# Reading a minibinder's interface with cubilin

The starting design is a 70-residue minibinder that lays its first strand alongside a strand of its target, cubilin from Folsomia candida, and rests two helices mainly against nearby loops.

Target sequence, possibly a single domain: MWHMFSNILVTTCGGYIVASSGTINFQVGGSIRADMRCIWTLKAPAQNQRFVLVSSGLKESDGLYLTDFGYAAAGPGAQTRVTTVGQNYTLPSKNVFITLNVGHAPRMGFSLQFFSSGPDNYQMLTGLAALTGVKGNYSYPVGGGQYNNSVIDWFTLCPSTPSQPTLRFTRVDVEYNADCNFDSVRTYTWFNNQFSEVARFCGTTIPPSLTLPEGLGLIRFNSDSTDTRTGFDFEWE

Starting binder: MEPTVIVNILGNQFELTEDQFESYSQFYNVLEERYRQRGGRYTEEDEEEDKKLLEKHSKKFIEYLEEQEQ

Predicted complex (target, then binder):
Amino acid sequence: MWHMFSNILVTTCGGYIVASSGTINFQVGGSIRADMRCIWTLKAPAQNQRFVLVSSGLKESDGLYLTDFGYAAAGPGAQTRVTTVGQNYTLPSKNVFITLNVGHAPRMGFSLQFFSSGPDNYQMLTGLAALTGVKGNYSYPVGGGQYNNSVIDWFTLCPSTPSQPTLRFTRVDVEYNADCNFDSVRTYTWFNNQFSEVARFCGTTIPPSLTLPEGLGLIRFNSDSTDTRTGFDFEWE
Amino acid sequence: MEPTVIVNILGNQFELTEDQFESYSQFYNVLEERYRQRGGRYTEEDEEEDKKLLEKHSKKFIEYLEEQEQ
């Protein structure tokens, strides 16, 4: 059995990272624009993630947060604020949201290392999408048709400029169940430095639109082992 | 002793040795296996039960940590 080691360098605001180890160097040697919001999503090969802040120009009014997906990718779980250079922070989750929330004044950049360790546990997380446009739309499944059974797919919303964008579903066709226990869509907002579930729905009813009060949002879709439908469409602006 | 790791347990940050973190984290394997055994059918009741199991494990682990302090 060959052991593969993957080490990646990430310099963008947010994005989808598939790696066993690496570094996020965000604006190191430069400045972070005021009110910047970024979400990096890490999908790693092993159960445990360790993060080390190597350098940081962030201040008390700024936040760098680690949020696990919880067991079985059930949703945003325990949250850890990263503040201390040299300190190791760990999460027992193969998947982690890394969220940057910068205050009203520009800040100097930071460097964050991450490492994966522990058992290579099975997890049902099947897809991730990072949506960063000022405004946009998205259709699920990609390419049309019906969604797959037994998926857990996540979508991160991190629009680059609007202060409070609105998320609106324009089509919903998801297996109906009275409690949405089979297939469901869940939506989350970022407020008070954490993600909170704000809606859970299935069937064909369009939910009310959702303001993202600090510009960040999450969408989770899961399907069970039977019965598929044509999915959903949403837009943000 | 040298390096420790920070972990969030039930909304609080704890400083653990790597051996302590490994011990705590093993319960997540149990929960992942429970999900896998359900063949992808994971109801709201199953999710709530597993959240309660994790909460119970976490409280016992916090008690263990407190007993190690003087």

Binder I6 pairs its backbone with target N88 and T90, binder F21 and Y28 cover target P92, and both helices gather around target Y71. All structures here are modeled, so every effect on binding is a prediction rather than a measurement.

Each mutant carries swaps in the binder and is compared with the baseline, the best design so far. Swaps carry forward only when their mutant becomes the baseline.

## Q13E

Problem: What does a negative charge do in strand 2?

Solution: Q13E is predicted to be neutral. Glutamine only grazes target T80 and R81, while glutamate hydrogen-bonds to the R81 backbone. An extra bond at the fringe apparently counts for little.

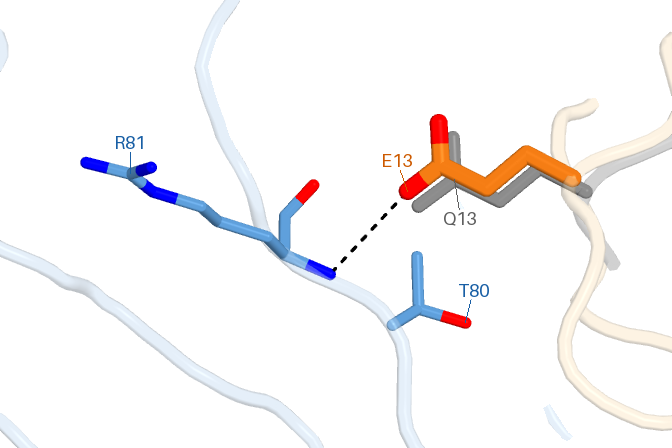
Q13E, with the old side chain gray, the new one orange, and target T80 and R81 blue. Dashes in these pictures mark polar contacts in a single prediction; only those that persist from model to model count as bonds in the text.

## G40T

Problem: What happens when threonine replaces a glycine between the helices?

Solution: G40T scores level with the baseline. Glycine skims target S223 and D224; threonine rests against S225 and hydrogen-bonds to it. Restricting the loop's backbone may offset that gain.

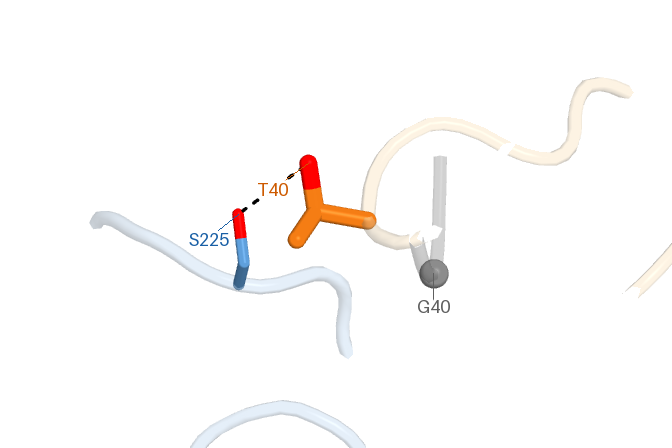
G40T beside target S225.

## V5I

Problem: How does strand 1 respond to one extra carbon?

Solution: V5I is predicted to be strongly deleterious. Valine sits against target N88 and T90, but the mutant has no reliable placement. Crowding beside the paired strands is plausible, though no new contacts are available to confirm it.

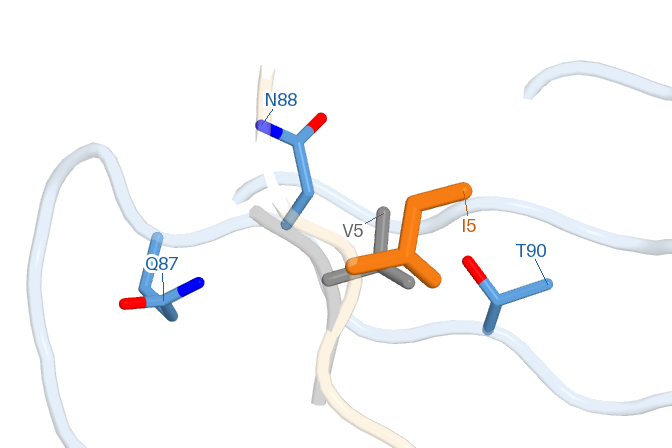
V5I with target Q87, N88 and T90.

## I6M

Problem: What if an isoleucine in strand 1 becomes flexible methionine?

Solution: I6M scores below the baseline. Both residues touch target Q87 and Y89 and pair with N88 and T90, but an additional backbone hydrogen bond to T90 disappears, as does one from binder E47 to target Y71. Isoleucine's branching near the backbone may steady the strand.

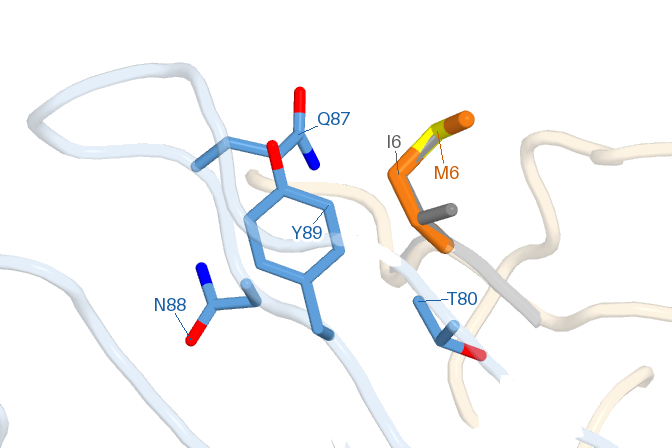
I6M among target T80, Q87, N88 and Y89.

## S25M

Problem: How does a long, nonpolar side chain fare in place of this helix 1 serine?

Solution: S25M scores far below the baseline. Serine lies close enough to target Q47 for a backbone hydrogen bond, whereas the mutant cannot be placed with confidence. Methionine may need more room than this spot offers.

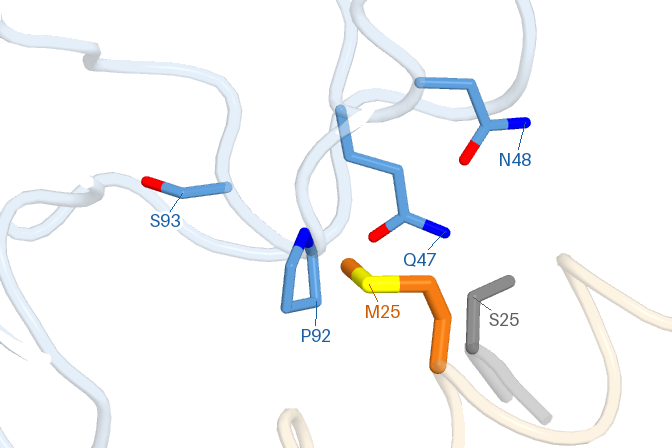
S25M near target Q47, N48, P92 and S93.

## V5S

Problem: What does a small, polar residue do at position 5?

Solution: V5S is predicted to be beneficial and becomes the baseline. Where valine merely leans on target N88 and T90, serine hydrogen-bonds to the backbone of N88, Y89 and T90, and to the T90 side chain. Binder I6 gives up one bond to T90, but a compact hydroxyl seems to suit this polar strand edge.

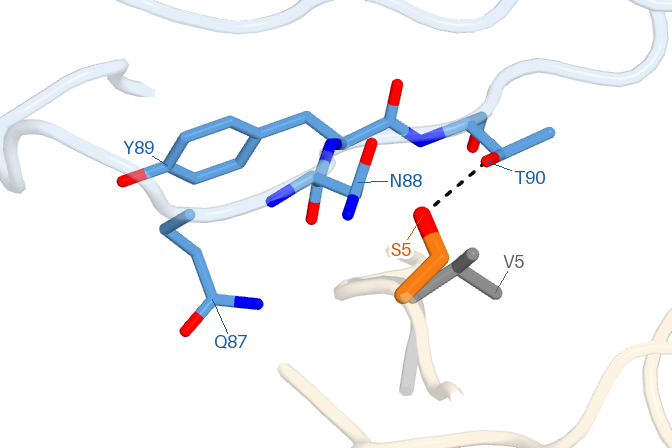
V5S alongside target Q87, N88, Y89 and T90.

## R41K

Problem: Does it matter which positive residue occupies the loop between the helices?

Solution: R41K is predicted to be neutral. Arginine touches target F182, salt-bridges to D224 and hydrogen-bonds to T226; lysine just brushes S225. Either those contacts are dispensable or new ones compensate, from binder T4 to target N88 and binder Y42 to target A72.

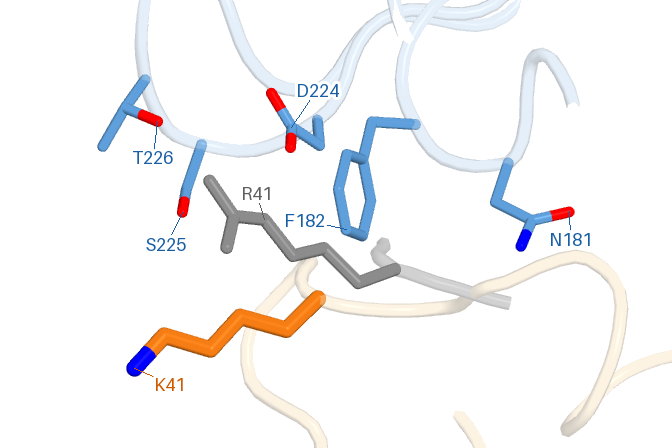
R41K with target N181, F182, D224, S225 and T226.

## S5F/S25Y

Problem: What follows when serines in strand 1 and helix 1 both turn aromatic?

Solution: S5F/S25Y scores far below the baseline. The serines hydrogen-bond to the target's N88–T90 stretch and Q47, respectively; with the rings, no dependable complex emerges. Crowding would fit the earlier results at both sites, but neither swap can be blamed alone.

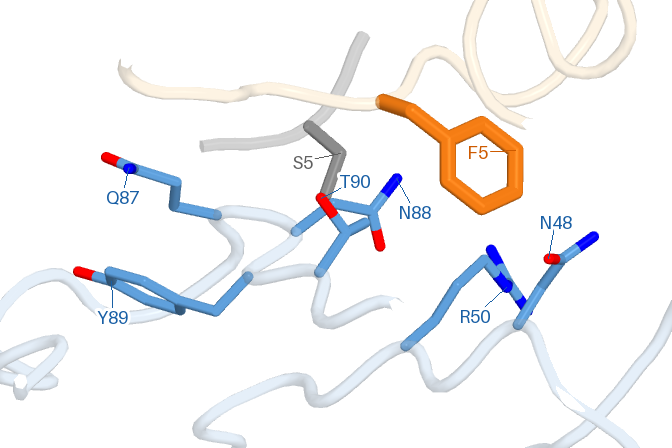
S5F amid target N48, R50 and Q87 through T90.

## P3R

Problem: How does arginine compare with proline in the loop before strand 1?

Solution: P3R scores above the baseline and replaces it. Proline has no lasting contact, while arginine lies against target R50 and N88. The added packing presumably outweighs repulsion from the positive R50.

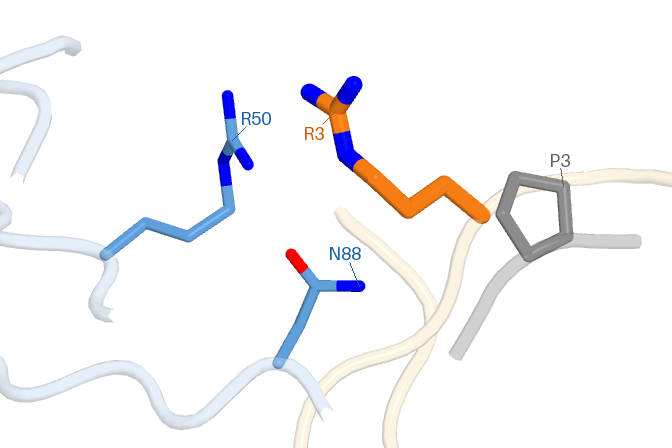
P3R beside target R50 and N88.

## S5N/Y35M

Problem: What comes of asparagine in strand 1 together with methionine in helix 1?

Solution: S5N/Y35M is predicted to be strongly deleterious. Asparagine touches target T90 without serine's hydrogen bond. Methionine keeps target M124 but exchanges tyrosine's A72, A73 and I152 contacts for Y71. Binder R3 also leaves target R50, and binder R41 loses its salt bridge. The two swaps' effects cannot be separated.

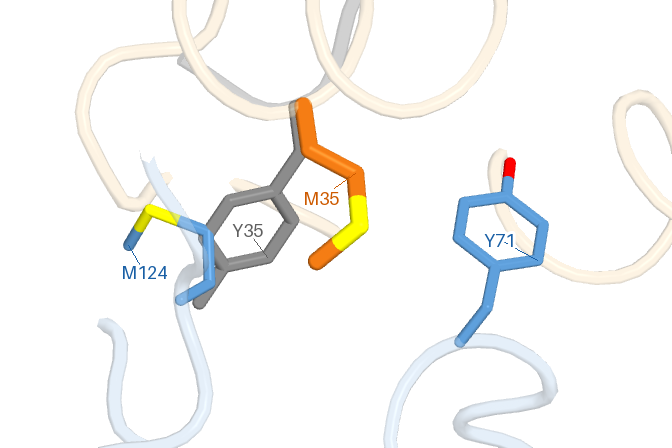
Y35M with target Y71 and M124, the old binder overlaid on the new pose.

## I6F/R41M

Problem: What about a ring in strand 1 and an uncharged residue between the helices?

Solution: I6F/R41M scores below the baseline. Phenylalanine retains isoleucine's partners, and methionine stays against target F182 and D224 without arginine's polar bonds. Since R41K sheds those bonds harmlessly, suspicion falls on I6F, though it is not tested alone.

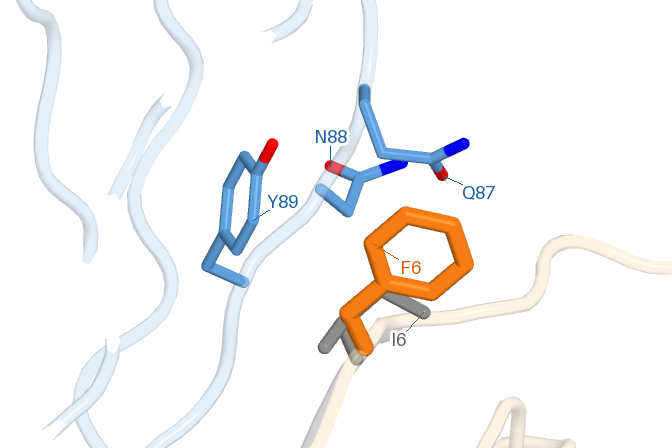
I6F against target Q87, N88 and Y89.

## R3E/L31T

Problem: What if the charge at position 3 reverses while a helix 1 leucine becomes threonine?

Solution: R3E/L31T is predicted to be deleterious. Glutamate might be expected to attract target R50, yet it loses arginine's packing there and scarcely reaches N88. Threonine still meets target Y71, with a smaller nonpolar side chain than leucine. Either change could contribute.

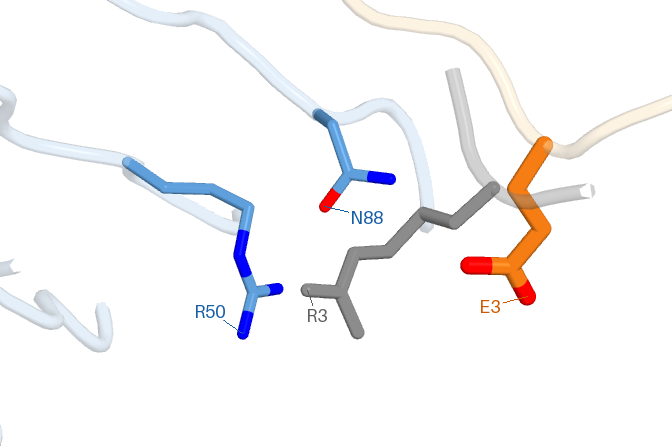
R3E near target R50 and N88.

## F21Y

Problem: What does adding a hydroxyl to this helix 1 ring do?

Solution: F21Y scores below the baseline. Phenylalanine nestles among target N48, T90, L91 and P92. Tyrosine gains a hydrogen bond to N48 but loses L91, and binder S25 loses its bond to target Q47. Accommodating the hydroxyl may disturb a close fit.

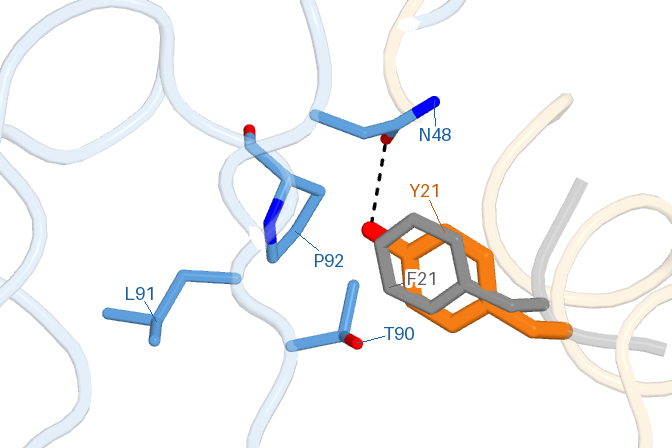
F21Y among target N48, T90, L91 and P92.

## N29L/R41E

Problem: How do a leucine in helix 1 and a charge reversal in the following loop fare together?

Solution: Predicted to be beneficial, N29L/R41E becomes the baseline. Leucine trades asparagine's hydrogen bonds to target Q47 and N121 for packing against both and P119. Glutamate abandons arginine's partners and only grazes target S225, while binder E47 gains contacts with target Y71 and A74. Leucine's fit is a plausible cause, but neither swap is isolated.

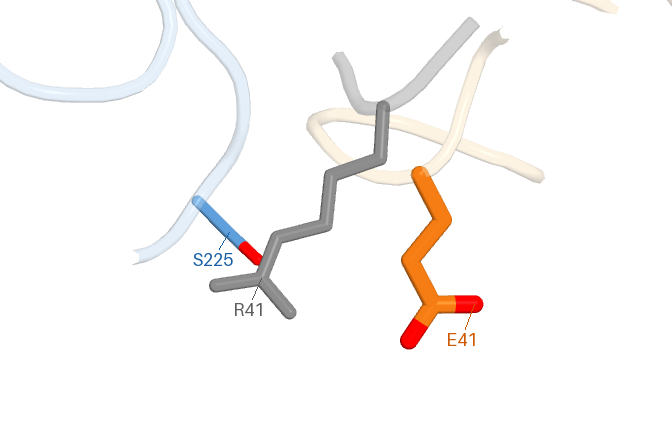
R41E near target S225, with the old binder superposed on the new pose.

## F21I/Y35M

Problem: What happens when two helix 1 rings become nonaromatic, hydrophobic side chains?

Solution: F21I/Y35M is predicted to be deleterious. Isoleucine keeps only target T90 from phenylalanine's patch. Methionine touches target Y71 instead of A72, Y122, M124 and I152. Thinner packing at either site could be responsible.

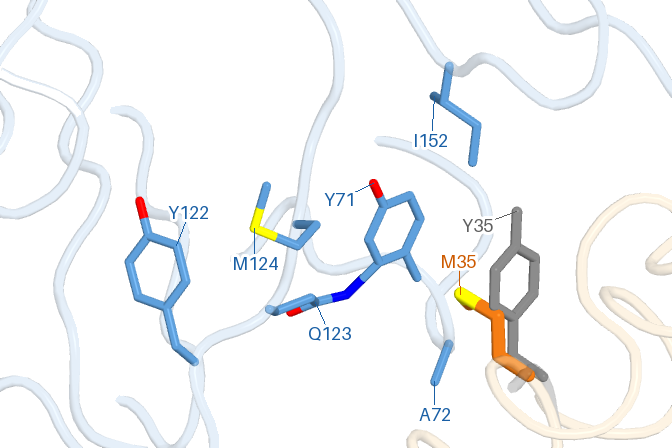
Y35M with target Y71, A72, Y122, Q123, M124 and I152.

## E44R

Problem: How does helix 2 respond to a charge reversal?

Solution: E44R scores about even with the baseline. Glutamate's salt bridge to target R200 gives way to neighboring like charges, while a backbone hydrogen bond forms with target N181. These changes may roughly cancel.

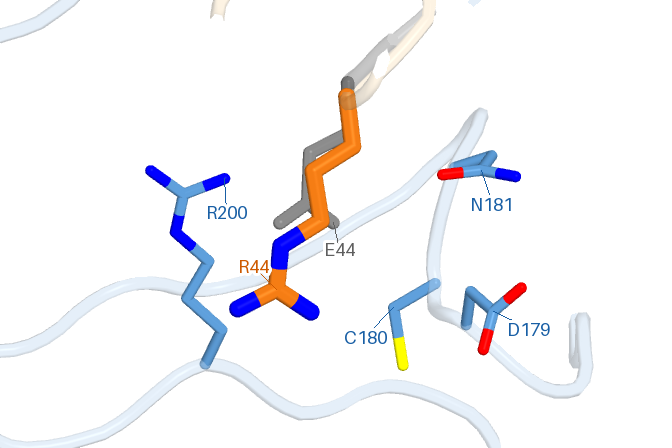
E44R near target D179, C180, N181 and R200.

## Y35R

Problem: What does arginine do in place of tyrosine late in helix 1?

Solution: The prediction for Y35R is neutral. Of tyrosine's partners, arginine keeps only target M124, and it approaches the positive R220. The contacts do not explain why this is tolerated.

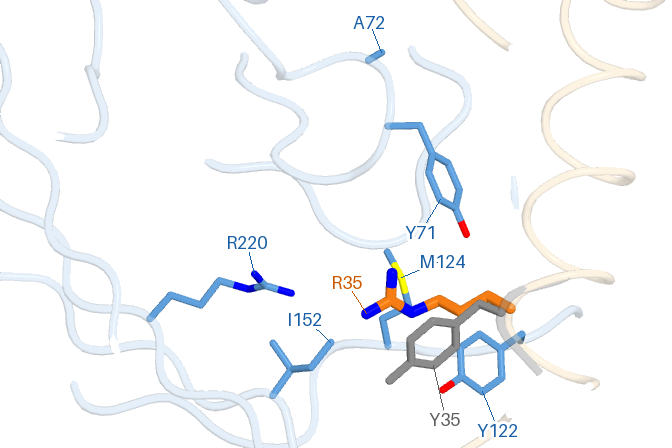
Y35R among target Y71, A72, Y122, M124, I152 and R220.

## What this target wants

The best design carries P3R/V5S/N29L/R41E and scores far above the start, with a confidently predicted interface.

Final binder: MERTSIVNILGNQFELTEDQFESYSQFYLVLEERYRQRGGEYTEEDEEEDKKLLEKHSKKFIEYLEEQEQ

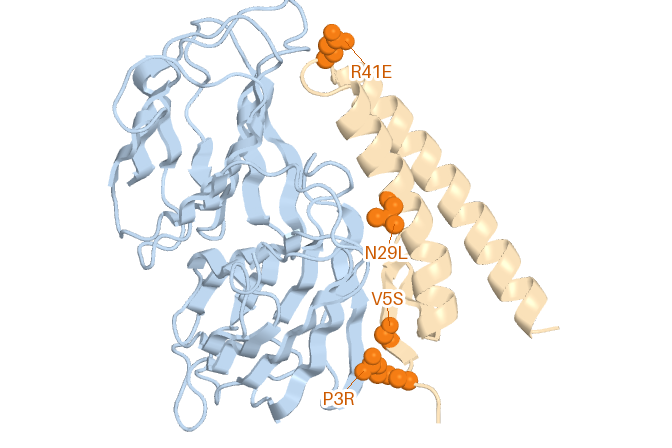
The final complex, with the target pale blue, the binder pale orange and the changed side chains as orange spheres.

The predictions favor a binder strand paired with target N88–T90, with a small, hydrogen-bonding serine at position 5 and a branched isoleucine at 6. Just before it, arginine at 3 adds packing despite the like charge nearby.

On helix 1, they favor phenylalanine at 21 against target L91 and P92, and a small residue at 25 beside target Q47. Leucine at 29 is favored together with glutamate at 41. Binder L31, E47, D50 and K51 surround target Y71, although none is tested individually.

Binder positions 13, 40, 41 and 44 tolerate the single swaps tried. Position 35 accepts arginine, while methionine there appears only in deleterious pairs. Above all, the predictions argue against bulk at 5 or 25, against replacing I6 or F21, and against assuming that an added hydrogen bond or an opposite charge must help.